# Side-chain changes in a nanobody modelled against TomA0

An arginine projects from a loop of TomA0, a protein from Burkholderiales, in a site that also takes in strands and a helix. Binding effects and structures described here come from computation, and none has been measured.

Target sequence, possibly a single domain: MRNQSVVEQPIAIDPSDRFVKVTRINPQGFVEFEFAIGTPELCVELMLPPTAFEEFCLAQKASRLDAFGNFVRH

Starting nanobody (VHH): QVQLVQSGGGLVQAGGSLRLSCAASVRISGANLMGWYRQAPGKQRELVADIFSDGITFYADSGKGRFTISRDNAKNTVYLQMNRLKPEDTAVYYCHAMFASISGGEAWGQGTQVTVSS

Co-folded model of the target and the binder:
Amino acid sequence: MRNQSVVEQPIAIDPSDRFVKVTRINPQGFVEFEFAIGTPELCVELMLPPTAFEEFCLAQKASRLDAFGNFVRH
Amino acid sequence: QVQLVQSGGGLVQAGGSLRLSCAASVRISGANLMGWYRQAPGKQRELVADIFSDGITFYADSGKGRFTISRDNAKNTVYLQMNRLKPEDTAVYYCHAMFASISGGEAWGQGTQVTVSS
């Protein structure tokens, strides 16, 4: 996804890149995580049970970000 | 505060196997996520594999098919079985846990060196 209305810089953001970062496991056992498309700065917060989290990651072809926010590349 | 104590690791020839263990100092009840990260010299720490308390696993591509994560909830211990080791697997391996807690539930192990010689 491109979020620009002006001249693009030489470094391209690839909107097919999808990322998740697990941020917390809540007491009910839900996985709280951030989901980003293209760049980690464009993220939303989501919450899913572990099985649904796994299915979501597979469906989105999402790479995991580690606890430090670094990309885990395929 | 939860402490993670790692064991295993060492020097092994390429093609060999190692098993890493990580024991929590206290029982982690309820939902949690435990796993392994690694950091090679000059590189950033990267996730290798993790496992939820209900047994659901994730593997990074670098070790997929060669590494197996498992856990023994009765012993509060997670294991990483590493087979067909390559020199590229040389790194410090860190245990990590994320869990529900009033004080913000995250812990890291002390790290263990794995060296794979050709």

Numbering runs sequentially along each chain, without an antibody scheme. The arginine, target R64, forms a salt bridge with binder D50 in the starting model. Each candidate is made from and compared with the parent sequence, the best design up to that point. Changes always refer to the binder.

## M98V

Binder M98 in CDR3 rests against target V22 and T23. With valine in its place, predicted affinity is lower, and methionine stays. The candidate has no reliable pose, so the idea that a short, branched side chain cannot reach this strand remains tentative.

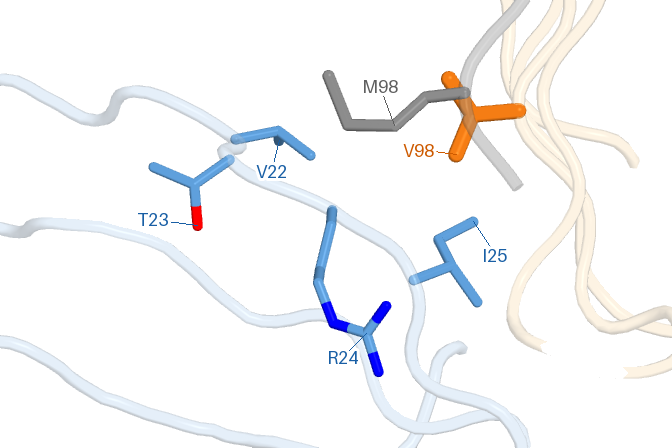
M98V near target V22, T23, R24 and I25, with the old side chain gray, the new one orange and target residues blue. The close-ups each come from a single predicted structure, whose polar contacts are dashed; only those that persist from model to model count as bonds in the text.

## D54S

Binder D54 in CDR2 only grazes target P50. The modelled interface improves with serine, and this candidate becomes the parent sequence. Serine is just as peripheral, although binder Y37 gains packing against target A67 and F68. Removing a negative charge near the helix bearing target E54 may be the benefit.

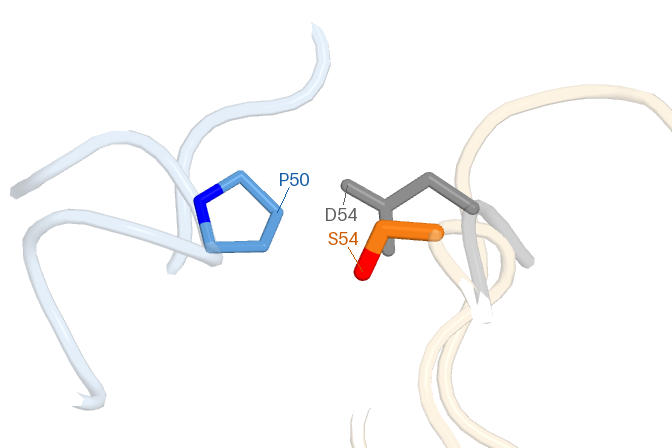
D54S beside target P50.

## N32E

In CDR1, binder N32 makes slight contact with target I25. Glutamate is computed to be unfavorable and is not kept. It packs more closely against I25, which may put a carboxylate beside a nonpolar surface with nothing to offset its loss of water.

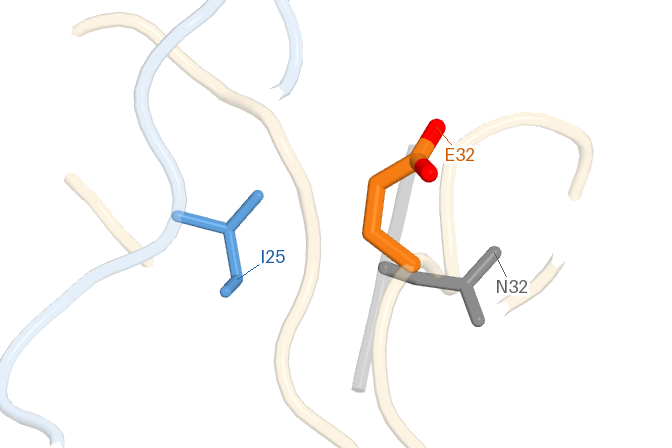
N32E beside target I25.

## S101D

Binder S101 in CDR3 has a hydrogen bond involving backbone with target R24. Predicted affinity falls with aspartate, so serine remains. The new residue holds no steady target contact despite the nearby arginine, suggesting that it disturbs the local fit of the loop.

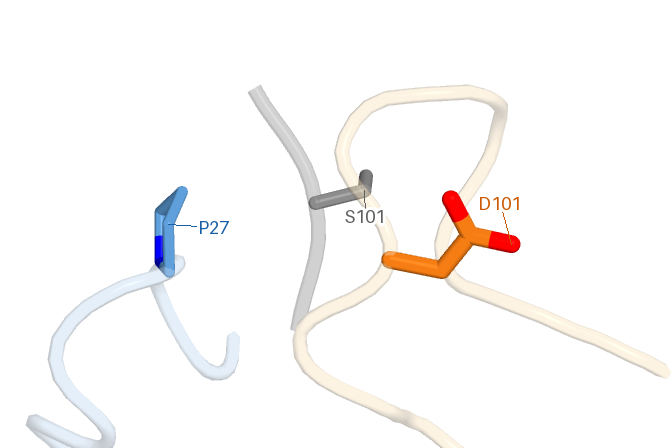
S101D with target P27.

## F58Q

Binder F58 in CDR2 lies against target R64. Glutamine is expected to enhance affinity and enters the parent sequence. It packs against both R64 and V72 of the target, while binder I102 gains a backbone hydrogen bond to target R24. A flexible, polar side chain may suit the arginine's surroundings better than a rigid ring.

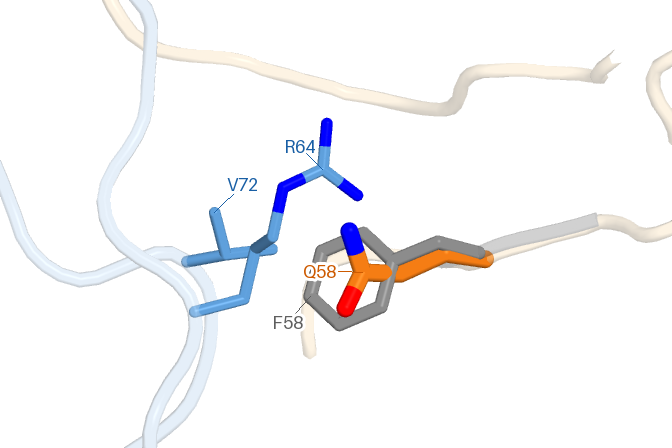
F58Q with target R64 and V72.

## A31Y/T57A

Binder A31 in CDR1 touches target G29, whereas T57 in CDR2 has no steady partner. Predicted affinity rises sharply with the pair, and both changes are carried forward.

Binder Y31 packs against target V31, P50 and E54 and hydrogen-bonds to E54, while A57 makes no steady contact. Binder S54 now also bonds to target E54, and binder F52 meets target R64. Binder L33 loses its packing on target V22 and I25, and binder L47 loses a backbone hydrogen bond to target D66. A tyrosine bridging strand and helix is the likelier source of the gain, though the changes are not separated.

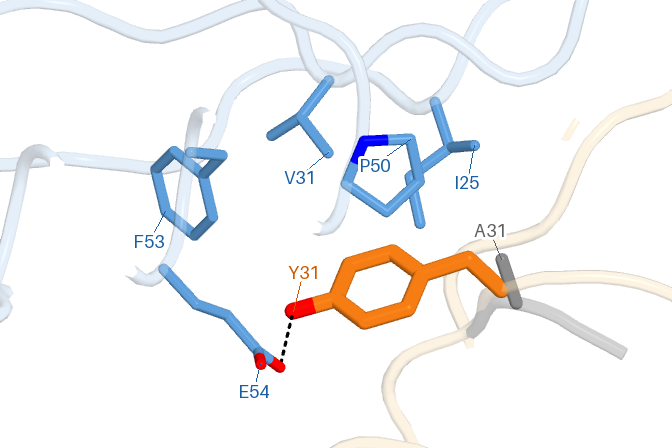
A31Y with target I25, V31, P50, F53 and E54, the old binder laid onto the new pose.

## F52Y

The ring of binder F52 in CDR2 sits against target F53 and R64. Tyrosine is computed to be strongly unfavorable, and the parent sequence stands. No dependable pose emerges. The added hydroxyl may find neither room nor a partner here.

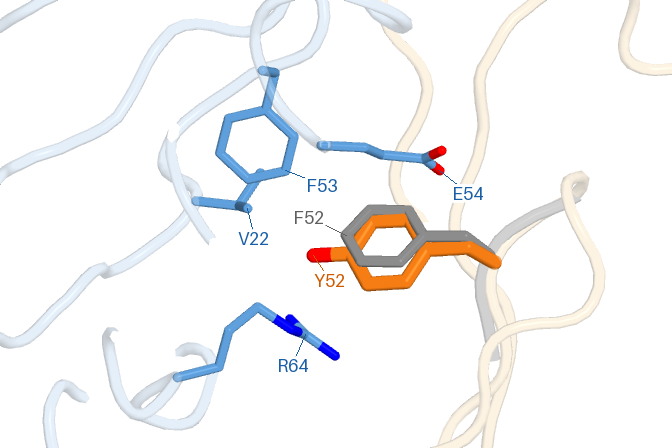
F52Y laid onto the earlier design's pose, with target V22, F53, E54 and R64.

## Y31E/A100F

Binder Y31 contacts target V31, P50 and E54, and binder A100 in CDR3 packs against target P27. The modelled interface deteriorates markedly, and neither change is kept. E31 lies against target I25, G29 and P50, while F100 covers target N26 and P27. The hydrogen bonds from binder positions 31 and 54 to target E54 both disappear. Replacing a ring with an acid near that glutamate is a plausible cause, but F100 may contribute.

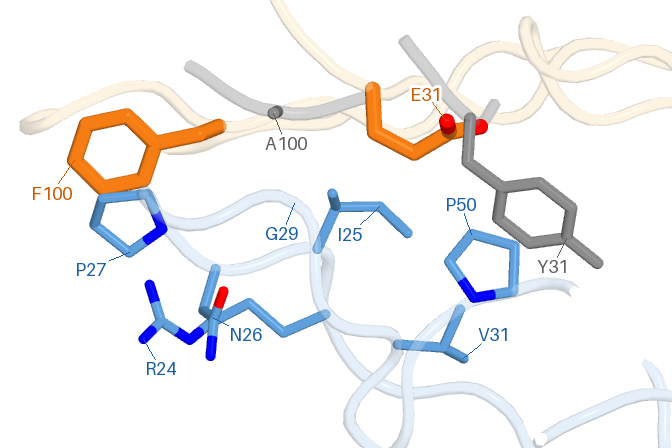
Y31E/A100F with target R24, I25, N26, P27, G29, V31 and P50.

## Q58F

Binder Q58, which packs against target R64 and V72, reverts to phenylalanine. Predicted affinity is much lower, so glutamine is retained. The ring extends its contacts to target R73 and H74, and binder Y59 and D61 gain a backbone hydrogen bond and a salt bridge, respectively, with R73. Binder M98, however, loses target V22. The contacts do not readily explain so large a drop, but the preference for glutamine holds in both backgrounds.

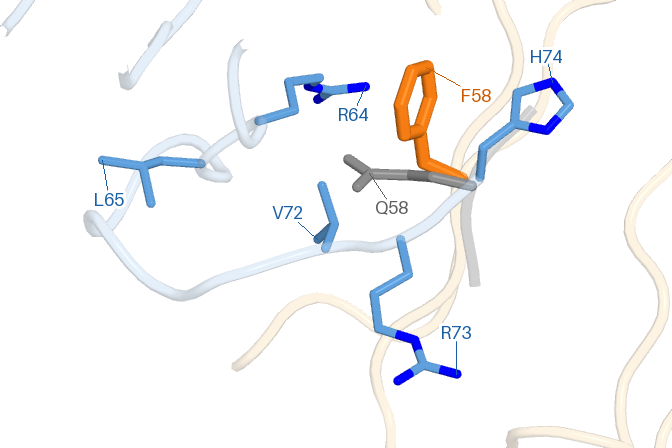
Q58F with target R64, L65, V72, R73 and H74.

## F99Y/S101G

In CDR3, binder F99 brushes target I25, and S101 now only skims target P27. Predicted affinity is essentially unchanged, and the parent sequence stays. Both new residues remain marginal, and binder A100 loses its packing on P27. These edge positions appear to tolerate the pair.

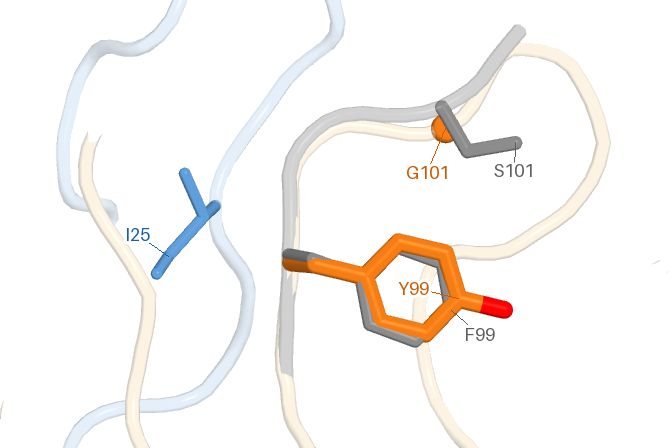
F99Y/S101G beside target I25.

## S54R/Y59V

Binder S54 hydrogen-bonds to target E54, while Y59, also in CDR2, lightly touches target V72 and R73. Together the changes are expected to reduce affinity and are dropped. Binder R54 forms a salt bridge with target E54 and a hydrogen bond to target T51, and V59 barely reaches R73. Ordering a long arginine may cost more than those bonds return, although the valine could be responsible.

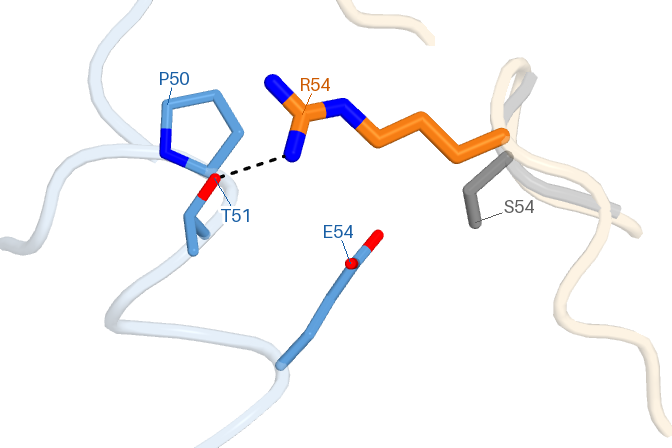
S54R with target P50, T51 and E54.

## Y31H

Histidine replaces binder Y31, the residue spanning target V31, P50 and E54. Predicted affinity falls steeply, and tyrosine stays. H31 keeps only the packing against P50, and gains by binder L33 and L47 elsewhere do not compensate. This single change suggests that the position needs tyrosine's reach and hydroxyl, which a smaller ring cannot supply.

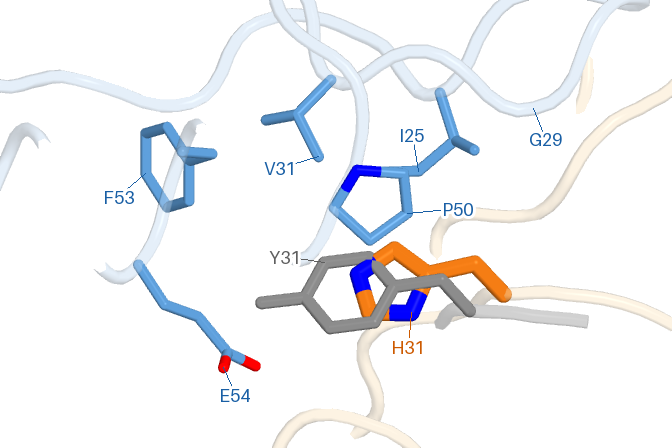
Y31H with target I25, G29, V31, P50, F53 and E54.

## L33T

Binder L33 in CDR1 has only light contact with target I25 and R64. With threonine the modelled interface deteriorates severely, and leucine is kept. The candidate cannot be placed with confidence. The sparse contacts do not explain this, but leucine may help support the neighbouring binding loops.

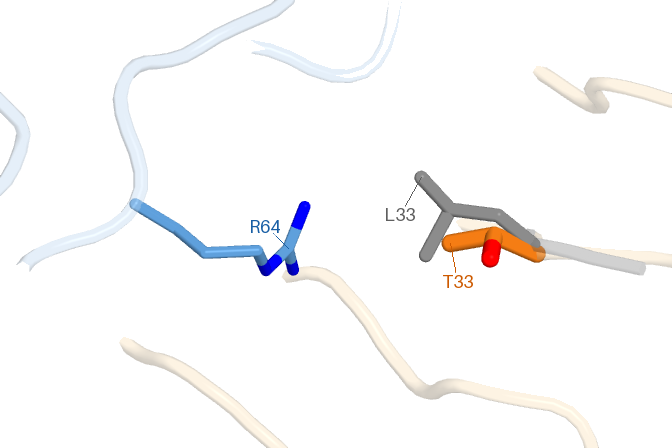
L33T laid onto the earlier design's pose, with target R64.

## Y59T

Binder Y59 lies at the fringe of target V72 and R73. Threonine is computed to be about neutral and is not adopted. It has no steady target contact, and binder K64 no longer sits near the like charge of target R73. The ring thus seems dispensable, which hints that arginine caused the loss in S54R/Y59V, though valine is never tested alone.

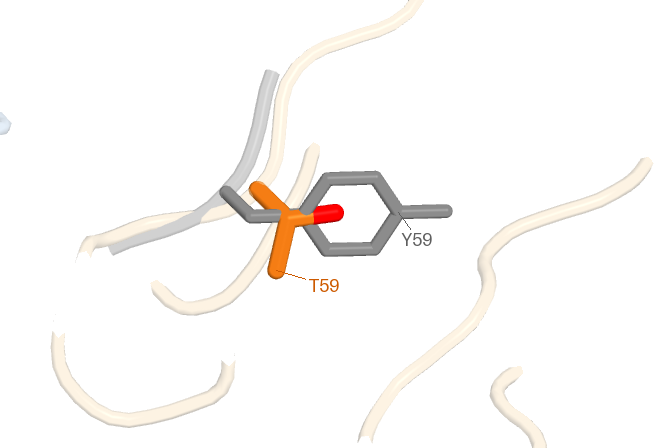
Y59T, with no target residue close enough to be drawn.

## N32D/F52L

Binder N32 grazes target I25, and binder F52 packs against target F53 and R64. Predicted affinity is far lower, and both changes are discarded. D32 remains peripheral, while L52 contacts target E54 and R64 but loses F53. Lost aromatic packing and an acid beside I25 could each contribute, since single changes at both positions are also unfavorable.

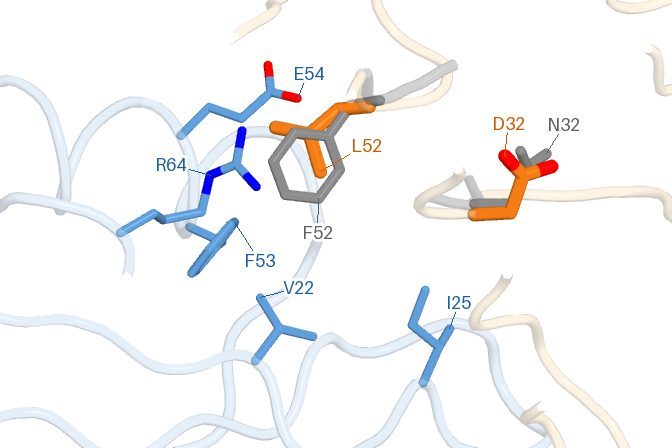
N32D/F52L with target V22, I25, F53, E54 and R64.

## L33Y/A100H

Binder L33 skims target I25 and R64, and binder A100 rests on target P27. The pair is expected to reduce affinity greatly, leaving the parent sequence in place. Y33 has no steady target contact. H100 packs against target I25, P27 and G29 and hydrogen-bonds to the P27 backbone. Losing leucine would fit the L33T result, but a bulky residue at position 100 may also be costly.

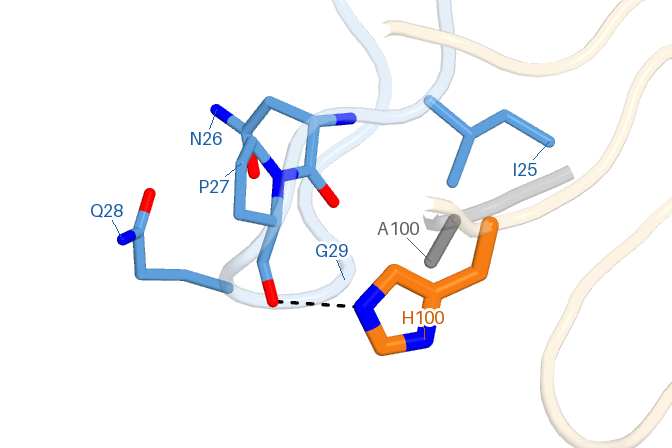
A100H with target I25, N26, P27, Q28 and G29.

## D50Q

Binder D50 in CDR2 forms the salt bridge with target R64. Predicted affinity drops substantially with glutamine, so aspartate is retained. Q50 makes no steady target contact. The lost charge pair probably outweighs both new packing of binder L33 on target V22 and the separation of binder K64 from target R73.

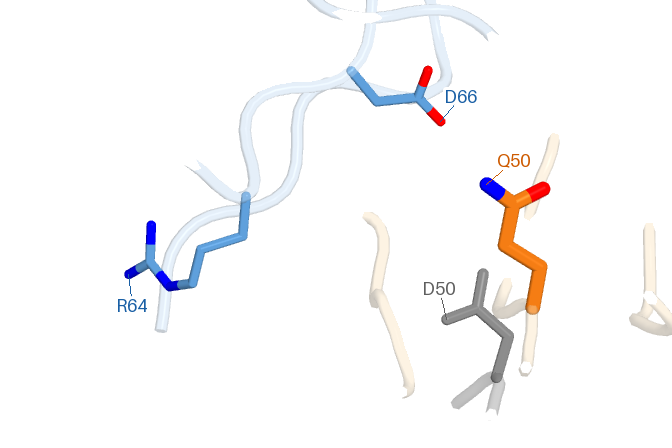
D50Q with target R64 and D66.

## The best design and what the site favors

The best design carries A31Y/D54S/T57A/F58Q. Its modelled interface is confident, and its predicted affinity is far higher than that of the starting nanobody.

Final sequence: QVQLVQSGGGLVQAGGSLRLSCAASVRISGYNLMGWYRQAPGKQRELVADIFSSGIAQYADSGKGRFTISRDNAKNTVYLQMNRLKPEDTAVYYCHAMFASISGGEAWGQGTQVTVSS

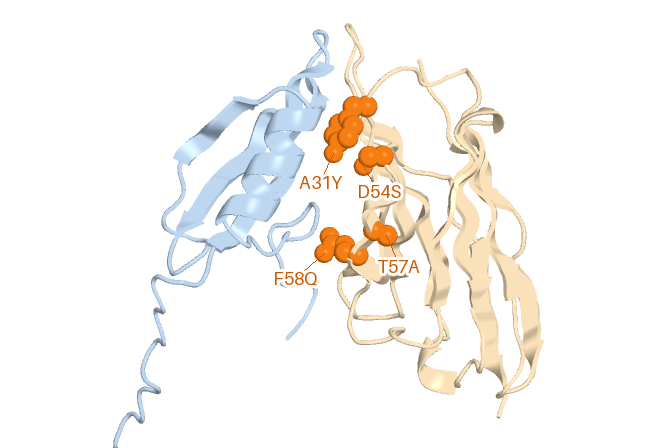
The final complex, with the target pale blue, the binder pale orange and side chains that differ from the start as orange spheres.

Around target R64, the predictions favor aspartate at binder position 50 for the salt bridge, phenylalanine at 52 against target F53, and glutamine over phenylalanine at 58. At the helix, they favor tyrosine at binder position 31 and a small, neutral serine at 54, both hydrogen-bonded to target E54. Binder M98 supplies a long nonpolar side chain to target V22 and T23, and leucine is preferred at 33 despite its light contact. Framework residues Y37, R45, L47 and W108 cover the target loop around D66 and F68, but their preferences are untested.

The predictions argue against acids at binder positions 32 and 101, a hydroxyl on the ring at 52, and shorter side chains at 31, 33 or 98. Arginine at 54 and rings at 100 appear only in unfavorable pairs, so their own effects are uncertain. Additional contacts alone do not ensure higher predicted affinity at this site, where the computed preference is for preserving the packing and polar bonds around target R64 and E54.